The starting design is an 82-residue minibinder that lays its third helix across a largely hydrophobic face of its target, a NERD domain-containing protein from Pseudomonadota. Every structure and binding effect described here is computed, and none is measured.

The target sequence is MTPGERRFGRRLESHLEDDYLCWYDVPVGPNRVHPDFIVFHPRRGLLVLEVKDWKLDSIQSIDRASVTLLTPKGLRRAVNPLEQARQNVFSVIQLFEGDPVLTVGEREHYQGRLLFPWGYGLVLANISRDVFQSTDLGQVLQPSMVICRDEITGAARELCSQRCR

The starting binder is DWLEDLKLVLKKKGIPAIAYVVYNKKNKQNEVVVKFISEDGNTSTMAYPVAKLESKDGEENFKDLEISVKVMYHIFKLEVAQ

Along helix 3, the binder's I67, V71, M72, H74, I75 and L78 cover a surface that includes the target's L21, W23, V26, F40, L95 and F96. Earlier in the helix, binder D64 pairs with target R43. Alongside, the binder's Q29, Y48, P49 and K52 meet an acidic target loop carrying D18 and D19. Each trial alters the best design so far, the incumbent, and is compared with it.

## Trial 1: N27K

What does N27K do to predicted binding? It improves it. The asparagine, in a binder loop, has no lasting contact with the target, whereas lysine reaches target D18 and forms a salt bridge. A long, positive side chain beside an acidic loop plausibly explains the gain, and this variant becomes the incumbent.

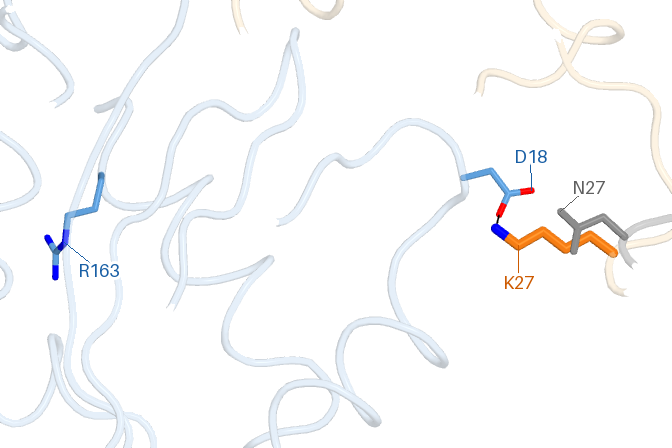
N27K is shown with target D18 and R163, with the old side chain gray, the new one orange and target residues blue. The close-ups each come from a single predicted structure, whose polar contacts are dashed; the text goes by what most predictions agree on, which may be fewer bonds.

## Trial 2: H74V

What is the verdict on H74V? Highly detrimental, by prediction. In helix 3, histidine rests against target F96 and hydrogen-bonds to target D99. Valine is shorter and cannot make that bond, which may be the trouble, but the variant cannot be placed reliably on the target, so its contacts are unknown. H74 stays.

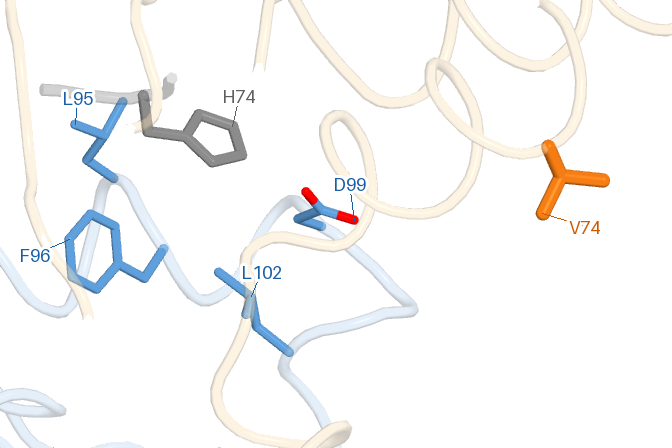
H74V is overlaid on the earlier design's pose, with target L95, F96, D99 and L102.

## Trial 3: M46F and D64Q

Would the binder bind better or worse after M46F and D64Q? Far worse, the prediction says. On strand 3, phenylalanine touches target L21 as methionine does. In helix 3, glutamine stays against target P42 and R43 but gives up aspartate's salt bridge to R43. Either the added bulk or the lost charge could be responsible, and neither change is kept.

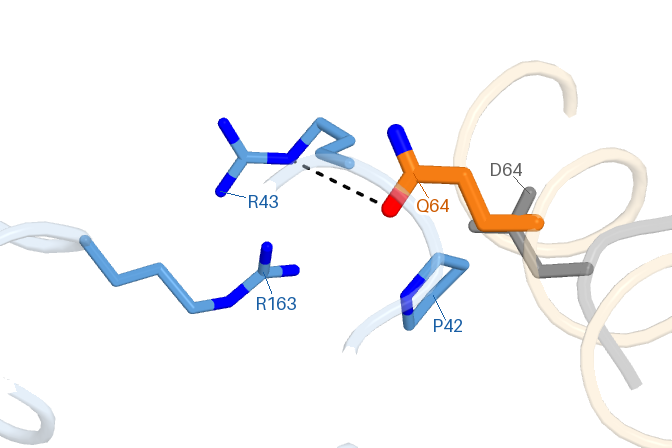
D64Q is shown with target P42, R43 and R163.

## Trial 4: Y48K

Is binding preserved in the Y48K variant? No, it is predicted to fall sharply. The strand 3 tyrosine lies against target D19, while lysine finds no stable contact and the binder adopts a different pose. A nearby acid does not guarantee a salt bridge, and the ring may give support that a flexible chain cannot. The incumbent stands.

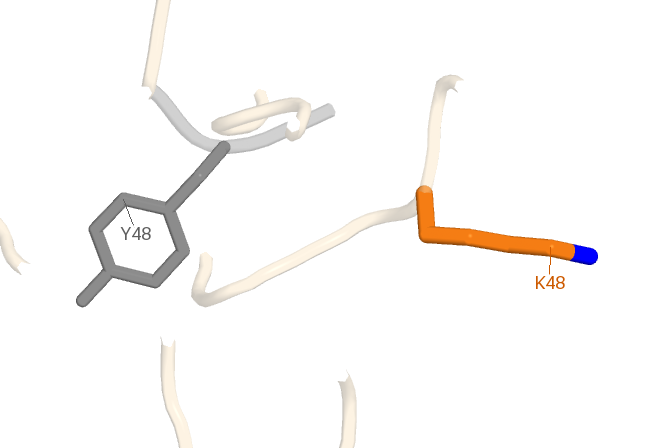
Y48K is shown with the old binder laid onto the new pose, with no target residue close enough to draw.

## Trial 5: Q29Y and D64Q

Are Q29Y and D64Q together beneficial, detrimental or neutral? About neutral, as modelled. On strand 2, tyrosine preserves glutamine's hydrogen bond to target D18, while Q64 again lacks the salt bridge to target R43. That bridge therefore looks dispensable, casting suspicion on M46F in trial 3, although Q29Y could be compensating here. The pair is not carried forward.

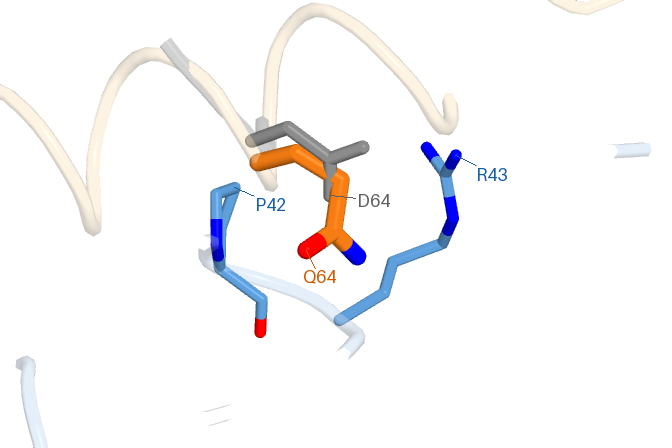
D64Q appears beside target P42 and R43.

## Trial 6: S68E and E79F

Do S68E and E79F make a stronger binder, a weaker one or no difference? A much weaker one is predicted. In helix 3, the small S68 only grazes the target, while glutamate forms a salt bridge with target R43. Phenylalanine at 79 extends its contact from target V26 to W23, I38 and F96. Yet the pose shifts, and binder K27 and Q29 lose contacts with target D18, as does binder M46 with target L21. The local gains seem to come at the expense of the overall fit, and both changes are dropped.

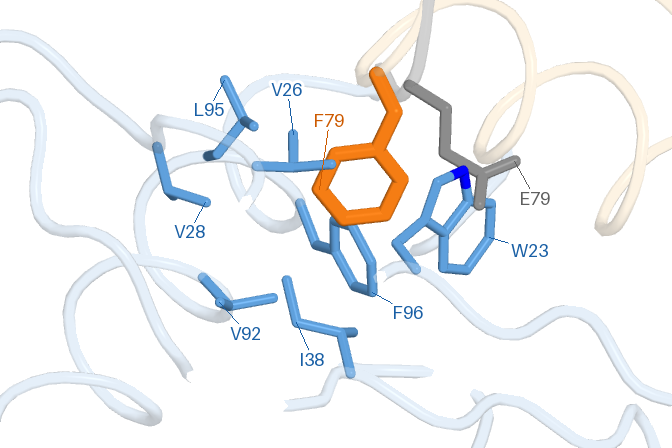
E79F is shown with the old binder laid onto the new pose, near target residues including W23, V26, I38 and F96.

## Trial 7: K13A

How does K13A affect computed binding? Hardly at all. The helix 1 lysine only brushes target V101, and alanine makes no lasting contact, so there is probably little to lose. The incumbent keeps K13.

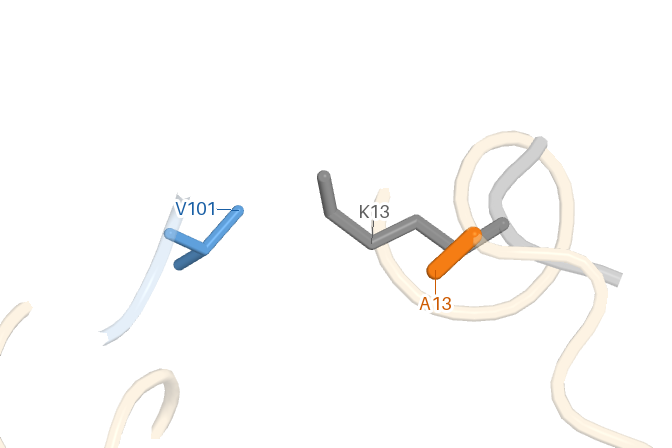
K13A is shown with target V101.

## Trial 8: K52L and Q82L

How should we judge K52L with Q82L? As detrimental to predicted binding. In helix 2, leucine trades a salt bridge with target D19 for a glancing touch. At the binder's tail, L82 still meets target P27 and R32 but loses glutamine's hydrogen bond to R32. Each change deprives a charged target residue of a polar partner, so either could matter. Neither is retained.

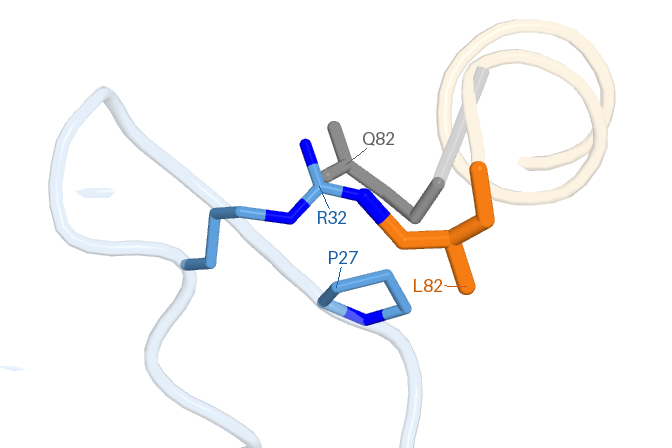
Q82L is shown with target P27 and R32.

## Trial 9: N61D

Should we expect better or worse binding after N61D? Better, by prediction. The helix 3 asparagine skims target R43, and aspartate has no persistent contact, so the local contacts do not explain the result. Farther along the helix, binder I67 gains contact with target L102 and binder H74 with target L95, perhaps through a subtle resettling. N61D joins N27K in the incumbent.

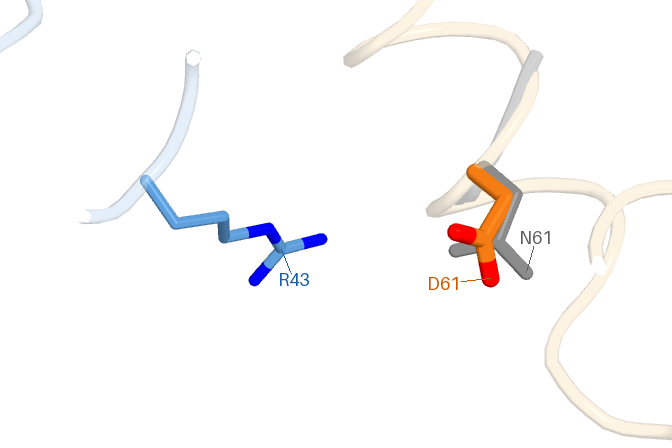
N61D is shown with target R43.

## Trial 10: L78Y

Does predicted binding survive L78Y? Yes, essentially unchanged. Late in helix 3, leucine touches target V26, V28 and L95. Tyrosine keeps V28 and L95, reaches target G29 and P30, and makes a backbone hydrogen bond with target R32. However, both it and binder I75 lose target V26, which may offset those additions. The change is set aside.

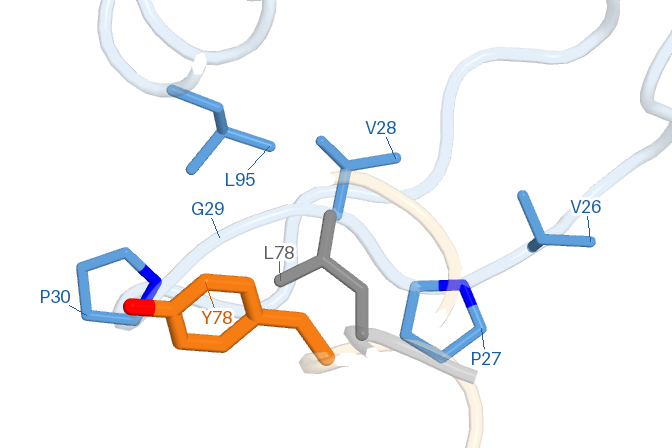
L78Y is shown with target V26, P27, V28, G29, P30 and L95.

## Trial 11: I75F

Which word fits I75F: beneficial, detrimental or neutral? Neutral, as computed. Isoleucine in helix 3 sits against target W23, V26 and F96, and phenylalanine also reaches target I38 and V92. Meanwhile binder V71 loses target F116 and binder L78 loses target V26. The ring appears to trade one set of contacts for another, and I75 stays.

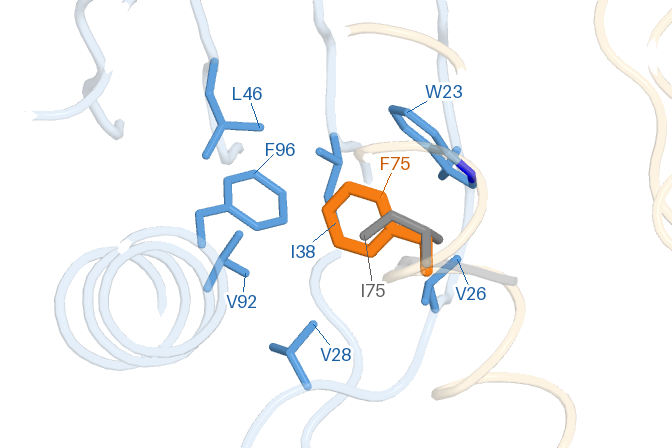
I75F appears among target residues including W23, V26, I38, V92 and F96.

## Trial 12: E79Q

Where does E79Q belong: stronger, weaker or unchanged? Among the predicted weaker binders. Both side chains touch target V26 from the end of helix 3, so that contact offers no explanation. Elsewhere, binder K70 loses its salt bridge to target D99, and the contacts gained with N61D disappear. Removing the charge may alter how the helix sits. E79 remains.

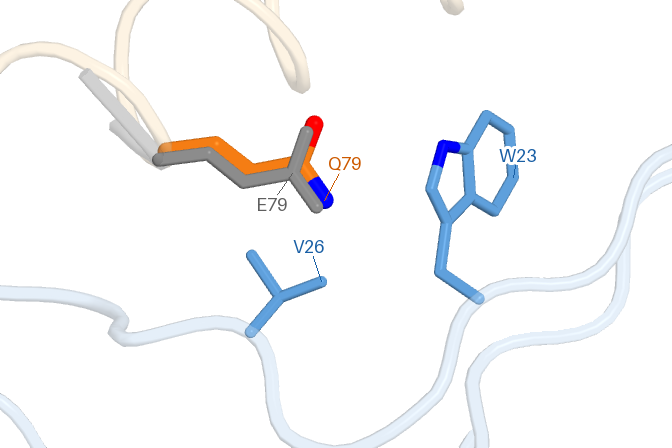
E79Q is shown with target W23 and V26.

## Trial 13: K70S and H74N

What do K70S and H74N do to modelled binding? They impair it. In helix 3, serine keeps lysine's contacts with target V101 and L102 but loses the salt bridge to target D99. Asparagine still touches target L95 and F96 and hydrogen-bonds to D99, though it no longer packs against that residue. A looser hold around D99 is a plausible cause, but this pair alone cannot apportion the blame. The incumbent holds.

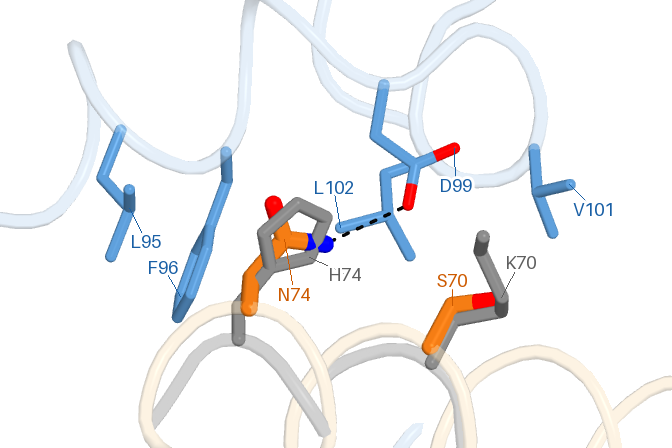
H74N and K70S are shown with target L95, F96, D99, V101 and L102.

## Trial 14: V71L and L78H

And the verdict on V71L with L78H? Strongly detrimental in the prediction. Midway along helix 3, leucine keeps valine's contacts with target W23, F40, F96 and L102 but loses F116. Histidine at 78 holds target L95 while losing V26 and V28. Crowding at 71 or polarity against the hydrophobic surface at 78 could each contribute. Both changes are left behind.

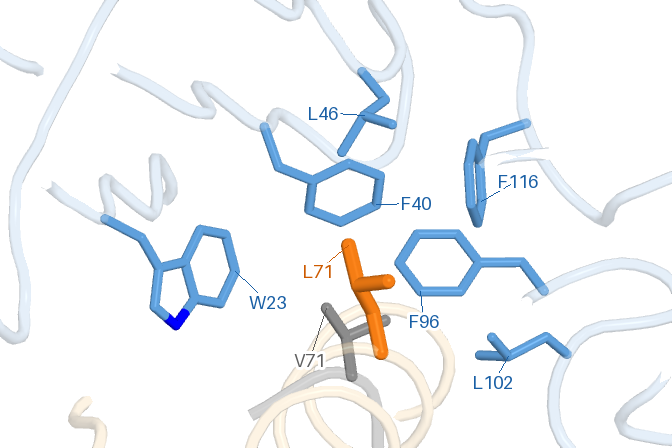
V71L is shown with target W23, F40, L46, F96, L102 and F116.

## Trial 15: V71A and L78A

Would binding be better or worse with V71A and L78A? Better, as computed. Both alanines touch less of the target: A71 keeps target F40 and F96, and A78 keeps target L95. But binder H74 gains a hydrogen bond to the backbone of L95, and binder E66 and E79 reach target V101 and P27, respectively. Alanine is small and favors helices, so it may let helix 3 seat more comfortably. Neither change is tested alone, and they enter the incumbent together.

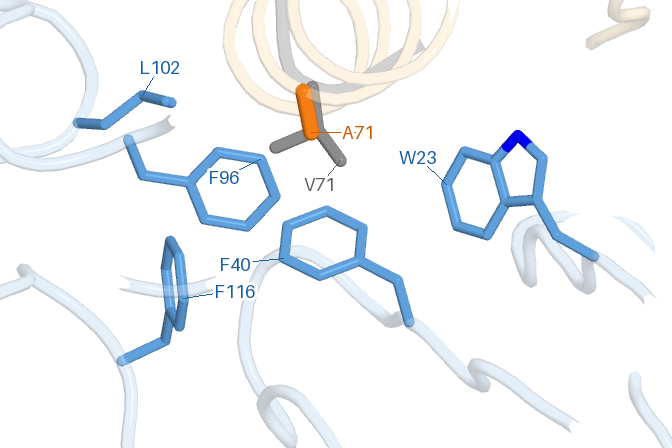
V71A is shown with target W23, F40, F96, L102 and F116.

## Trial 16: K70S

Is binding preserved with K70S alone? Yes, it is predicted to be much the same. Serine again keeps target V101 and L102 and forfeits the salt bridge to target D99. This points toward H74N as the costly change in trial 13, although the incumbent differs between the two trials. K70 is retained.

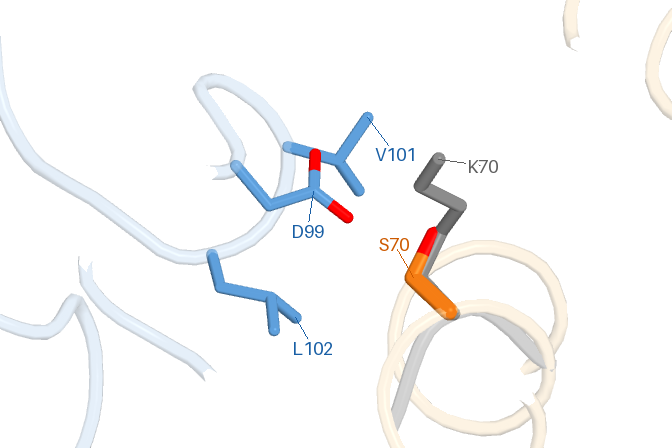
K70S is shown with target D99, V101 and L102.

## Trial 17: K27H and S68F

Would you call K27H with S68F beneficial, detrimental or neutral? Detrimental, with a large predicted loss. Histidine stays against target D18 but lacks lysine's salt bridge. Where serine lightly touches target L21, F40 and P42, phenylalanine presses on them and on D19, Y20 and H41, while binder M46 loses target L21. The missing charge, the bulky ring or both may be at fault, and the incumbent stands.

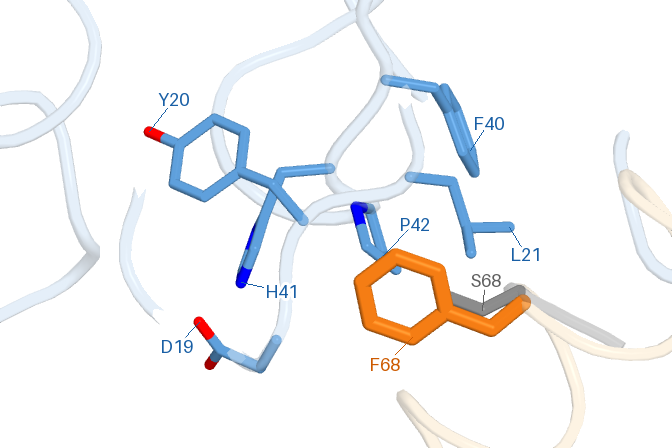
S68F is shown with target D19, Y20, L21, F40, H41 and P42.

## What the predictions favor

The best design overall comes from trial 15 and carries N27K, N61D, V71A and L78A. It is predicted to bind far better than the start, with a confidently modelled interface.

Its sequence is DWLEDLKLVLKKKGIPAIAYVVYNKKKKQNEVVVKFISEDGNTSTMAYPVAKLESKDGEEDFKDLEISVKAMYHIFKAEVAQ

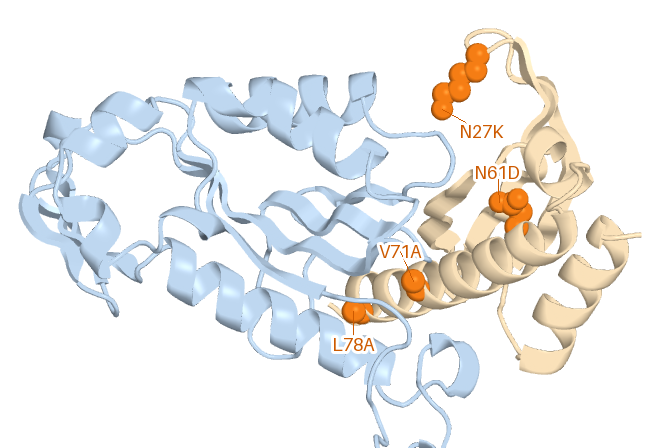
The final complex shows the target in pale blue and the binder in pale orange, with side chains that differ from the start as orange spheres.

Against this target's hydrophobic face, the predictions favor a helix that combines nonpolar I67, M72 and I75 with alanines at 71 and 78. Aromatic rings at 75 or 78 bring no clear gain. Histidine suits position 74, where it both packs on target L95 and F96 and hydrogen-bonds to target D99. Acids are preferred to their amides at binder positions 61 and 79, for reasons the direct contacts leave open.

At the target's acidic D18 and D19, the predictions favor lysine at binder position 27 and tyrosine at 48, supported by a hydrogen-bond donor at 29 and probably lysine at 52. Binder K13 and the salt bridge from K70 look dispensable, as, less certainly, does the bridge from D64.

The predictions argue against valine at 74 and lysine at 48. On the weaker evidence of paired changes, they also discourage larger side chains at 46 and 68, leucines at 52 and 82, and leucine at 71 with histidine at 78. Extra contact at one position seems worth little if it unsettles the rest of the interface.